Our starting design is a 65-residue minibinder that lays two helices and a loop against its target, L-fuculose phosphate aldolase.

Here is the target: MWQEISRIGGKLVQGGLVESHFGNISVRMGDKMLITRSGSALDELTSEKIVEVDVHGACALDVIASSETVVHRAIYNSTSAFAIVHAHCPYAVTMSLLQGEGCISPLDSEGRYFLGDIPIVQGGIGSAELAVDLAKVLTVHKAAIVHGHGTFAIGRVLDEAYVLTTQVEHSCRIKYLHDLMCK

And here is the starting binder: SHRFLGGLSREEAERSLREQIALYERNRRELADNDGDIAREMKAQLDEGIALFKRQLREVEAAAQ

The predicted pose of the binder on its target:
Amino acid sequence: MWQEISRIGGKLVQGGLVESHFGNISVRMGDKMLITRSGSALDELTSEKIVEVDVHGACALDVIASSETVVHRAIYNSTSAFAIVHAHCPYAVTMSLLQGEGCISPLDSEGRYFLGDIPIVQGGIGSAELAVDLAKVLTVHKAAIVHGHGTFAIGRVLDEAYVLTTQVEHSCRIKYLHDLMCK
Amino acid sequence: SHRFLGGLSREEAERSLREQIALYERNRRELADNDGDIAREMKAQLDEGIALFKRQLREVEAAAQ
Repeated sequence: MWQEISRIGGKLVQGGLVESHFGNISVRMGDKMLITRSGSALDELTSEKIVEVDVHGACALDVIASSETVVHRAIYNSTSAFAIVHAHCPYAVTMSLLQGEGCISPLDSEGRYFLGDIPIVQGGIGSAELAVDLAKVLTVHKAAIVHGHGTFAIGRVLDEAYVLTTQVEHSCRIKYLHDLMCK
Repeated sequence: SHRFLGGLSREEAERSLREQIALYERNRRELADNDGDIAREMKAQLDEGIALFKRQLREVEAAAQ
């Protein structure tokens, strides 16, 4: 499984969906999850950069896991997700800053069909309030944008969460370019 | 040197545990007035985590003796 996390991390960087190699990826395996290690570049993930932690509560290896482990844990405990992708998608981040709050409504047909409205969530990196609010919105949405920070997308498999991440960024880019021409 | 918690040195483990305790305590205070179901579950998890990390910190500190 770590090889699939490594492959998707590489695709995120190659596609320009993460800035400065930052983001985090997890996959649920029953009562455990595999999550990217704190400070790891997503395009350089080896087996030792992937940490196994408990889904239901804190465990010893939390000290080396991603700083956003609390967010991933809240999502898994509140949703039926088996994979989570967090990426600092530049167009998604930009649209969240321009709009501030509420939802981004995709203009493209694929965004409307696969995502619908994309909620903007407030909160600091790794904060418990963010974890609560993000988990709540992801019970009914497949993806969300943390204001000024990045996207969180969920899936039944890792590739689905990755594709939804690309769809959020694609829809936000189309909306940005459309709105720019309509000023 | 002796290795702890996924390959950390004693000093790295002590620092990381202190940072995790501080983070969890701040997050716990952040949720103090939130009584929703997700927040209640998270507060319980944070309380368990604080106890776990404090116990581990005592073990790491004892190994320095």

Every structure and every change in binding we will see is computed, with nothing measured in the lab.

The binder covers two patches. Its L5, L8, L17, Q20, Y24, Q45, L52, F53 and Q56 gather around the target's stretch from H56 to I64. Its N27, E30, L31, I38 and M42 meet the target's loop and helix from G126 to K136. Each mutation goes into the best design so far, which we call the template.

## Y24F

Our model suggests that Y24F leaves recognition of the target about the same. On the binder's first helix, Y24 rests against target A58 and hydrogen-bonds to target D62. Phenylalanine keeps the packing but lacks the hydroxyl, so that bond seems to add little. The template keeps tyrosine.

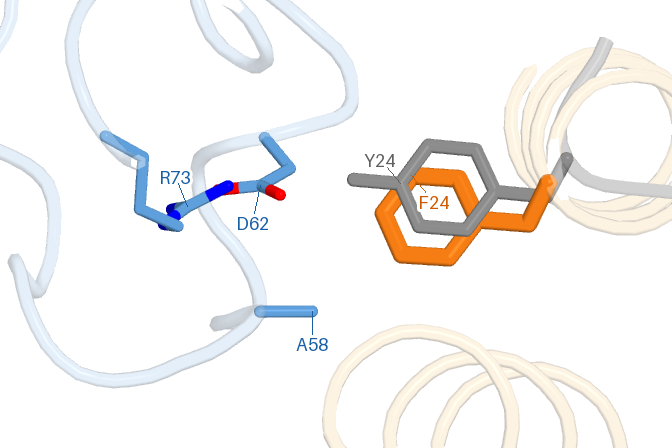
Y24F beside target A58, D62 and R73, with the old side chain gray, the new one orange and the target's residues blue. These views use one predicted model apiece and draw its polar contacts as dashes; some don't hold up in repeat predictions, and the text doesn't count them.

## L23Q

For L23Q, the predicted verdict is an improved binder. This first-helix leucine has no steady contact, while glutamine just grazes target S67 and G126. A polar amide may suit these loop residues better, though such faint contacts explain little. We carry L23Q forward.

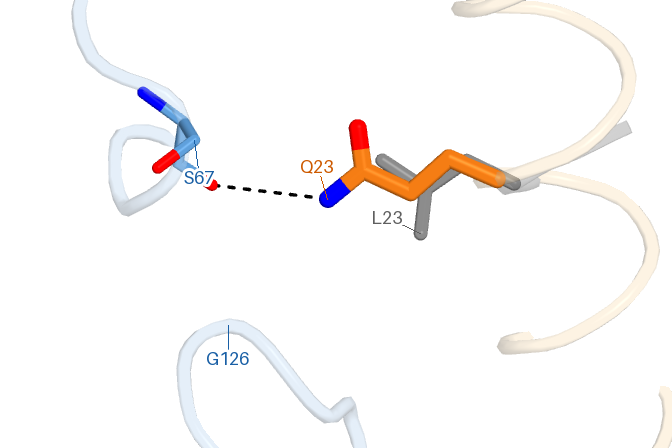
L23Q with target S67 and G126.

## L31G

When L31G is introduced, the modelled complex is far weaker. From the first helix, leucine packs against target A128, E129 and V132. Glycine loses all of this, and the binder's neighbouring E30 lets go of target E129. We have probably removed a hydrophobic anchor, and glycine may also loosen the helix. Leucine stays.

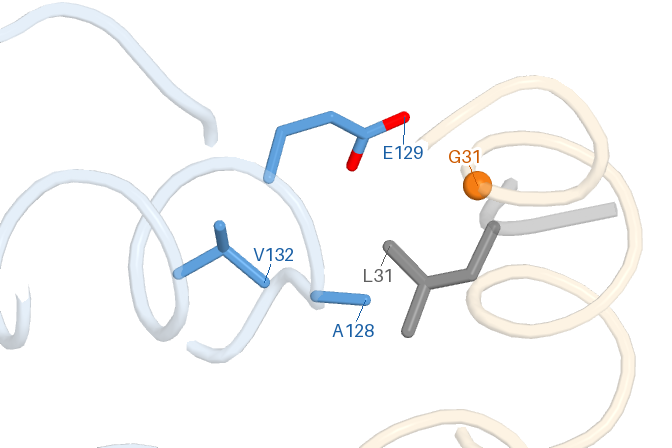
L31G with target A128, E129 and V132.

## F53W

Introduced into the template, F53W produces a loss in predicted binding. On the second helix, F53 lies against target D62 and V63. Tryptophan keeps both and reaches target A58, but binder Q20 loses its hydrogen bond to the backbone of target D62. The larger ring may crowd this patch, and we keep phenylalanine.

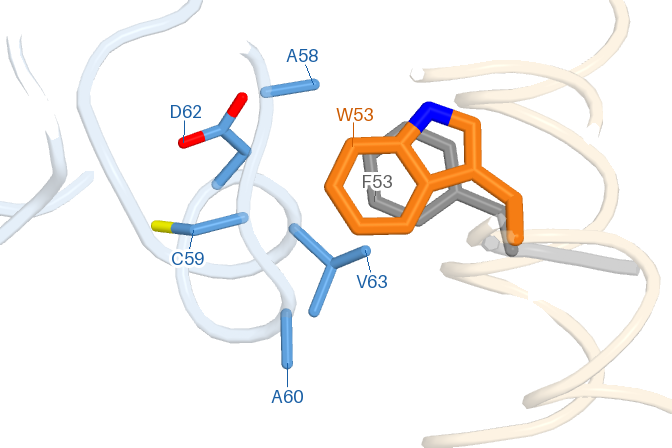
F53W with target A58, D62 and V63.

## Q56A

The model suggests that Q56A has little effect on recognition. Glutamine, on the second helix, touches target A60, and alanine gives that up. The contact appears dispensable, and the template is unchanged.

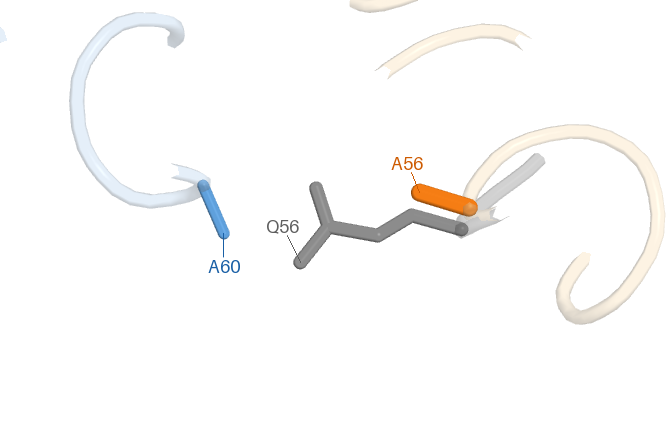
Q56A with target A60.

## F53E

The computed verdict on F53E is a severely impaired binder. Where phenylalanine covers target D62 and V63, we have no new contacts to compare, because this design cannot be placed reliably on the target. Plausibly, glutamate both sacrifices nonpolar packing and repels the aspartate. We set it aside.

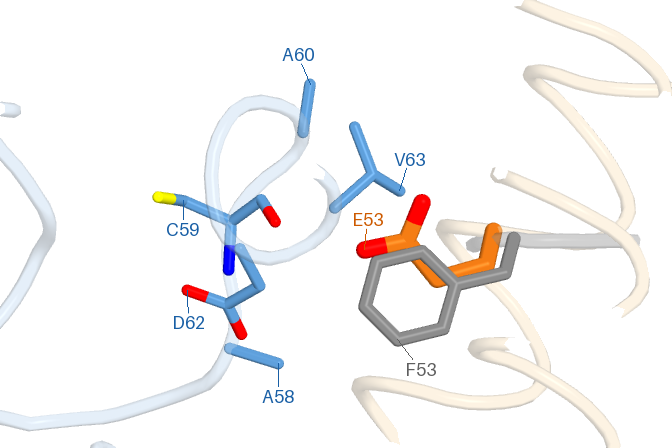
F53E with target A60, D62 and V63.

## I38W

With I38W, the complex is predicted to be much weaker. This second-helix isoleucine sits against target V132, A135 and K136. Tryptophan retains these and adds target S78, but its neighbours suffer: binder L31 leaves target V132, binder M42 trades target A131 for V70, and binder E30 loses a hydrogen bond to the target's E129 backbone. The bulk seems to disturb the whole patch, so isoleucine remains.

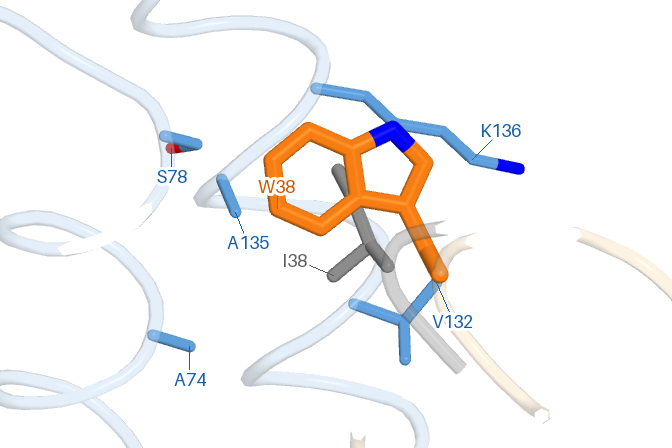
I38W with target S78, V132, A135 and K136.

## Q45R

Placed in the template, Q45R lowers predicted binding. On the second helix, Q45 hydrogen-bonds to the backbone of target H56 and packs against target H56 and G57. Arginine keeps only the bond, and binder F53 slips off target V63. A long, positive side chain may fit poorly here, near target R73. We do not keep it.

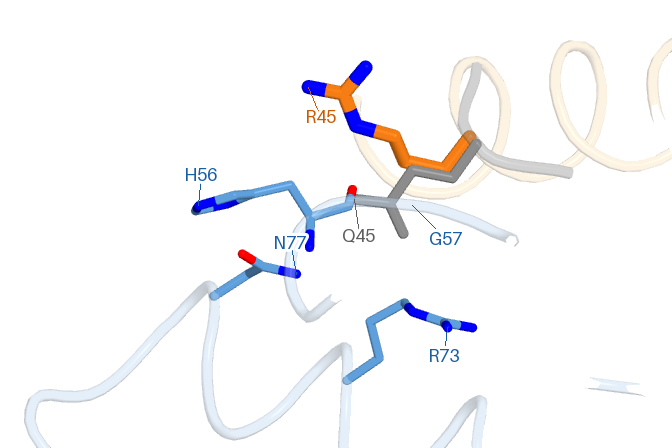
Q45R with target H56, G57, R73 and N77.

## M42I

Our model suggests that M42I enhances recognition of the target. Methionine, on the second helix, contacts target A128 and A131. Isoleucine meets target A74, A131 and V132, bridging two helical stretches. Its compact, branched shape probably fits this nonpolar surface better. The gain comes even though binder Q20 loses its bond to target D62 and binder Y24 leaves target A58. M42I joins L23Q in the template.

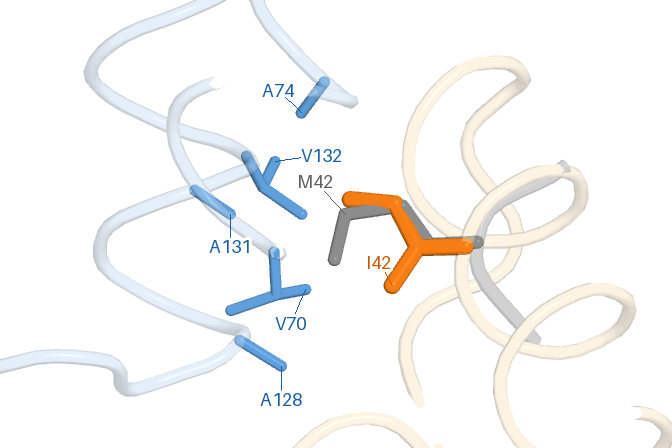
M42I with target A74, A128, A131 and V132.

## N27T

For N27T, the prediction is a greatly impaired binder. From the first helix, asparagine hydrogen-bonds to the backbone of target G126 and A128 and lies against S127 and A128. Threonine keeps only the packing with A128, and binder E30 and L31 both lose their packing against target E129. It is likely too short to replace the amide's bonds. Asparagine stays.

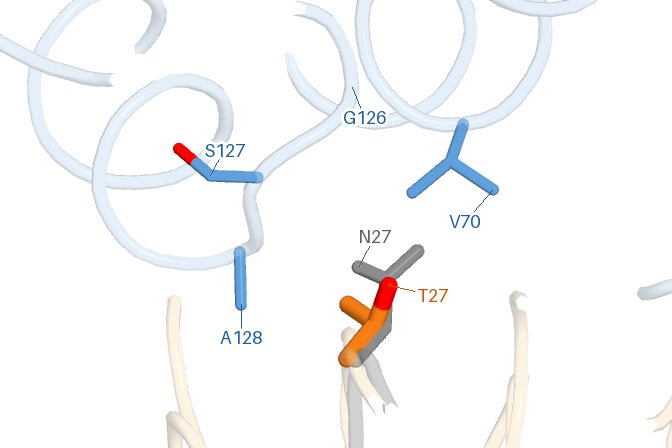
N27T with target G126, S127 and A128.

## I38M

When we introduce I38M, the computed complex is weaker. Methionine touches target V132, A135 and K136 just as isoleucine does, but binder I42 loses target A74, and binder E30 loses its bond to the target's A128 backbone. Together with tryptophan, this suggests that isoleucine's compact shape helps seat its neighbours. We retain it.

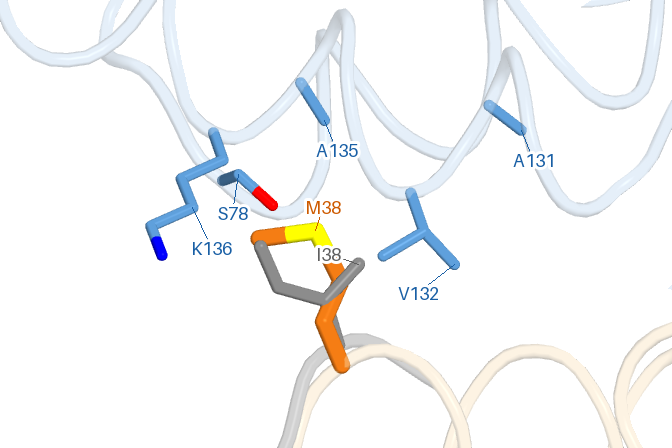
I38M with target V132, A135 and K136.

## F53W alongside I42

In the template that now carries M42I, F53W again reduces predicted binding. Beyond phenylalanine's contacts with target D62 and V63, tryptophan reaches target A58 and hydrogen-bonds to the backbone of target C59. These added contacts do not explain the loss, although the bigger ring may be awkward to accommodate. Phenylalanine remains.

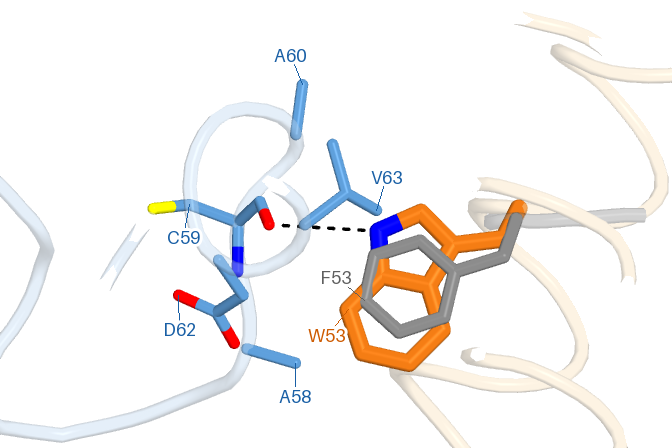
F53W with target A58, C59, D62 and V63.

## Q45T

The model indicates that Q45T improves recognition. In this template, glutamine bonds to the backbone of target H56 and touches target H56, G57 and R73. Threonine instead settles against target G57 and A58, and binder E48 gains a hydrogen bond to the target's A58 backbone. A shorter side chain may let the helix sit more snugly against this loop, which would also fit the loss with arginine. We carry Q45T forward.

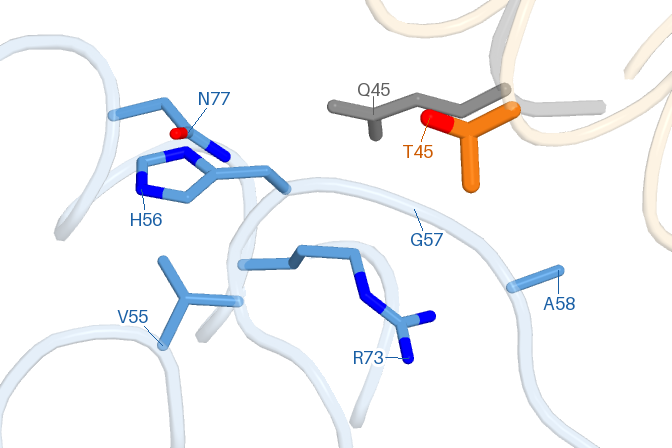
Q45T with target H56, G57, A58 and R73.

## Q20S

The predicted verdict on Q20S is a roughly equivalent binder. At this first-helix position, glutamine and serine both touch target V63, so the longer side chain seems unnecessary. The template keeps glutamine.

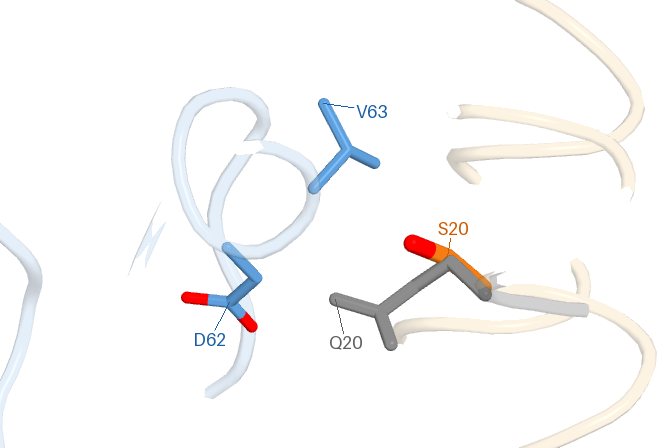
Q20S with target D62 and V63.

## A44R

When A44R is introduced, the modelled complex is about as tight as before. Alanine, on the second helix, makes no lasting contact. Arginine hydrogen-bonds to the backbone of target H56, while binder E48 loses its bond to target A58. The two changes may cancel, and we keep alanine.

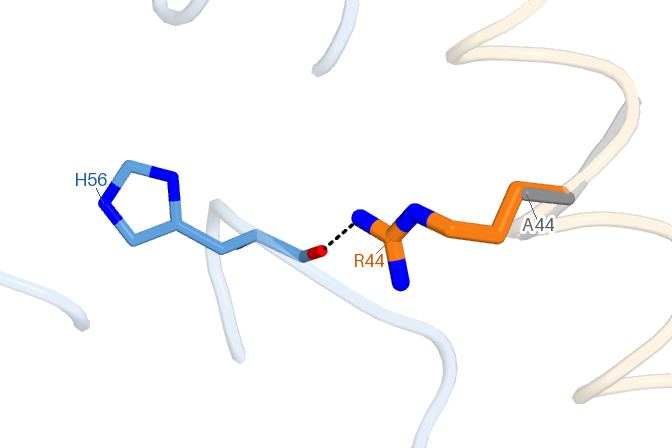
A44R with target H56.

## What this target wants

The best design carries L23Q/M42I/Q45T. It is predicted to bind far better than the starting design, and its interface is modelled with confidence.

Here is its sequence: SHRFLGGLSREEAERSLREQIAQYERNRRELADNDGDIAREIKATLDEGIALFKRQLREVEAAAQ

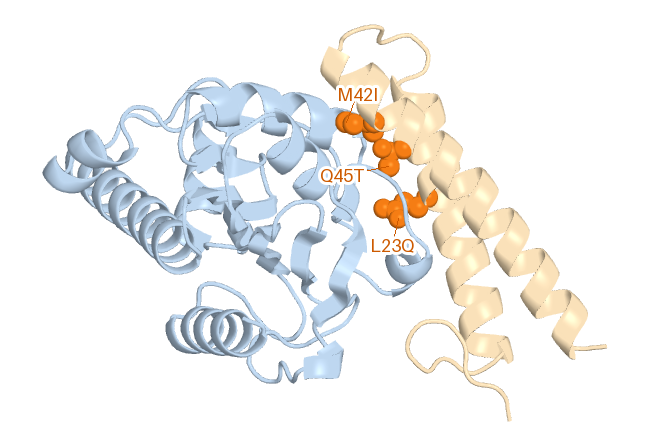
The whole final complex, with the target pale blue, the binder pale orange and the L23Q/M42I/Q45T side chains as orange spheres.

Along the target helix from A128 to K136, the predictions favor a closely fitted aliphatic cluster on the binder: leucine at 31 and isoleucines at 38 and 42. Beside it, they favor amides that reach the target's backbone. Binder N27 bonds to target G126 and A128, and in the final model binder Q23 bonds to target S67.

At the other patch, they favor phenylalanine at binder position 53, over target D62 and V63, and a small threonine at 45, against target G57 and A58. The binder's positions 20, 24, 44 and 56 each tolerate the one mutation tried.

What should we avoid in the binder? The predictions argue against removing the side chain at 31, replacing the amide at 27 with threonine, putting longer or bulkier residues at 38, 45 or 53, and placing a negative charge at 53. Against this target, they seem to reward a well-fitted side chain more than one that simply touches more residues.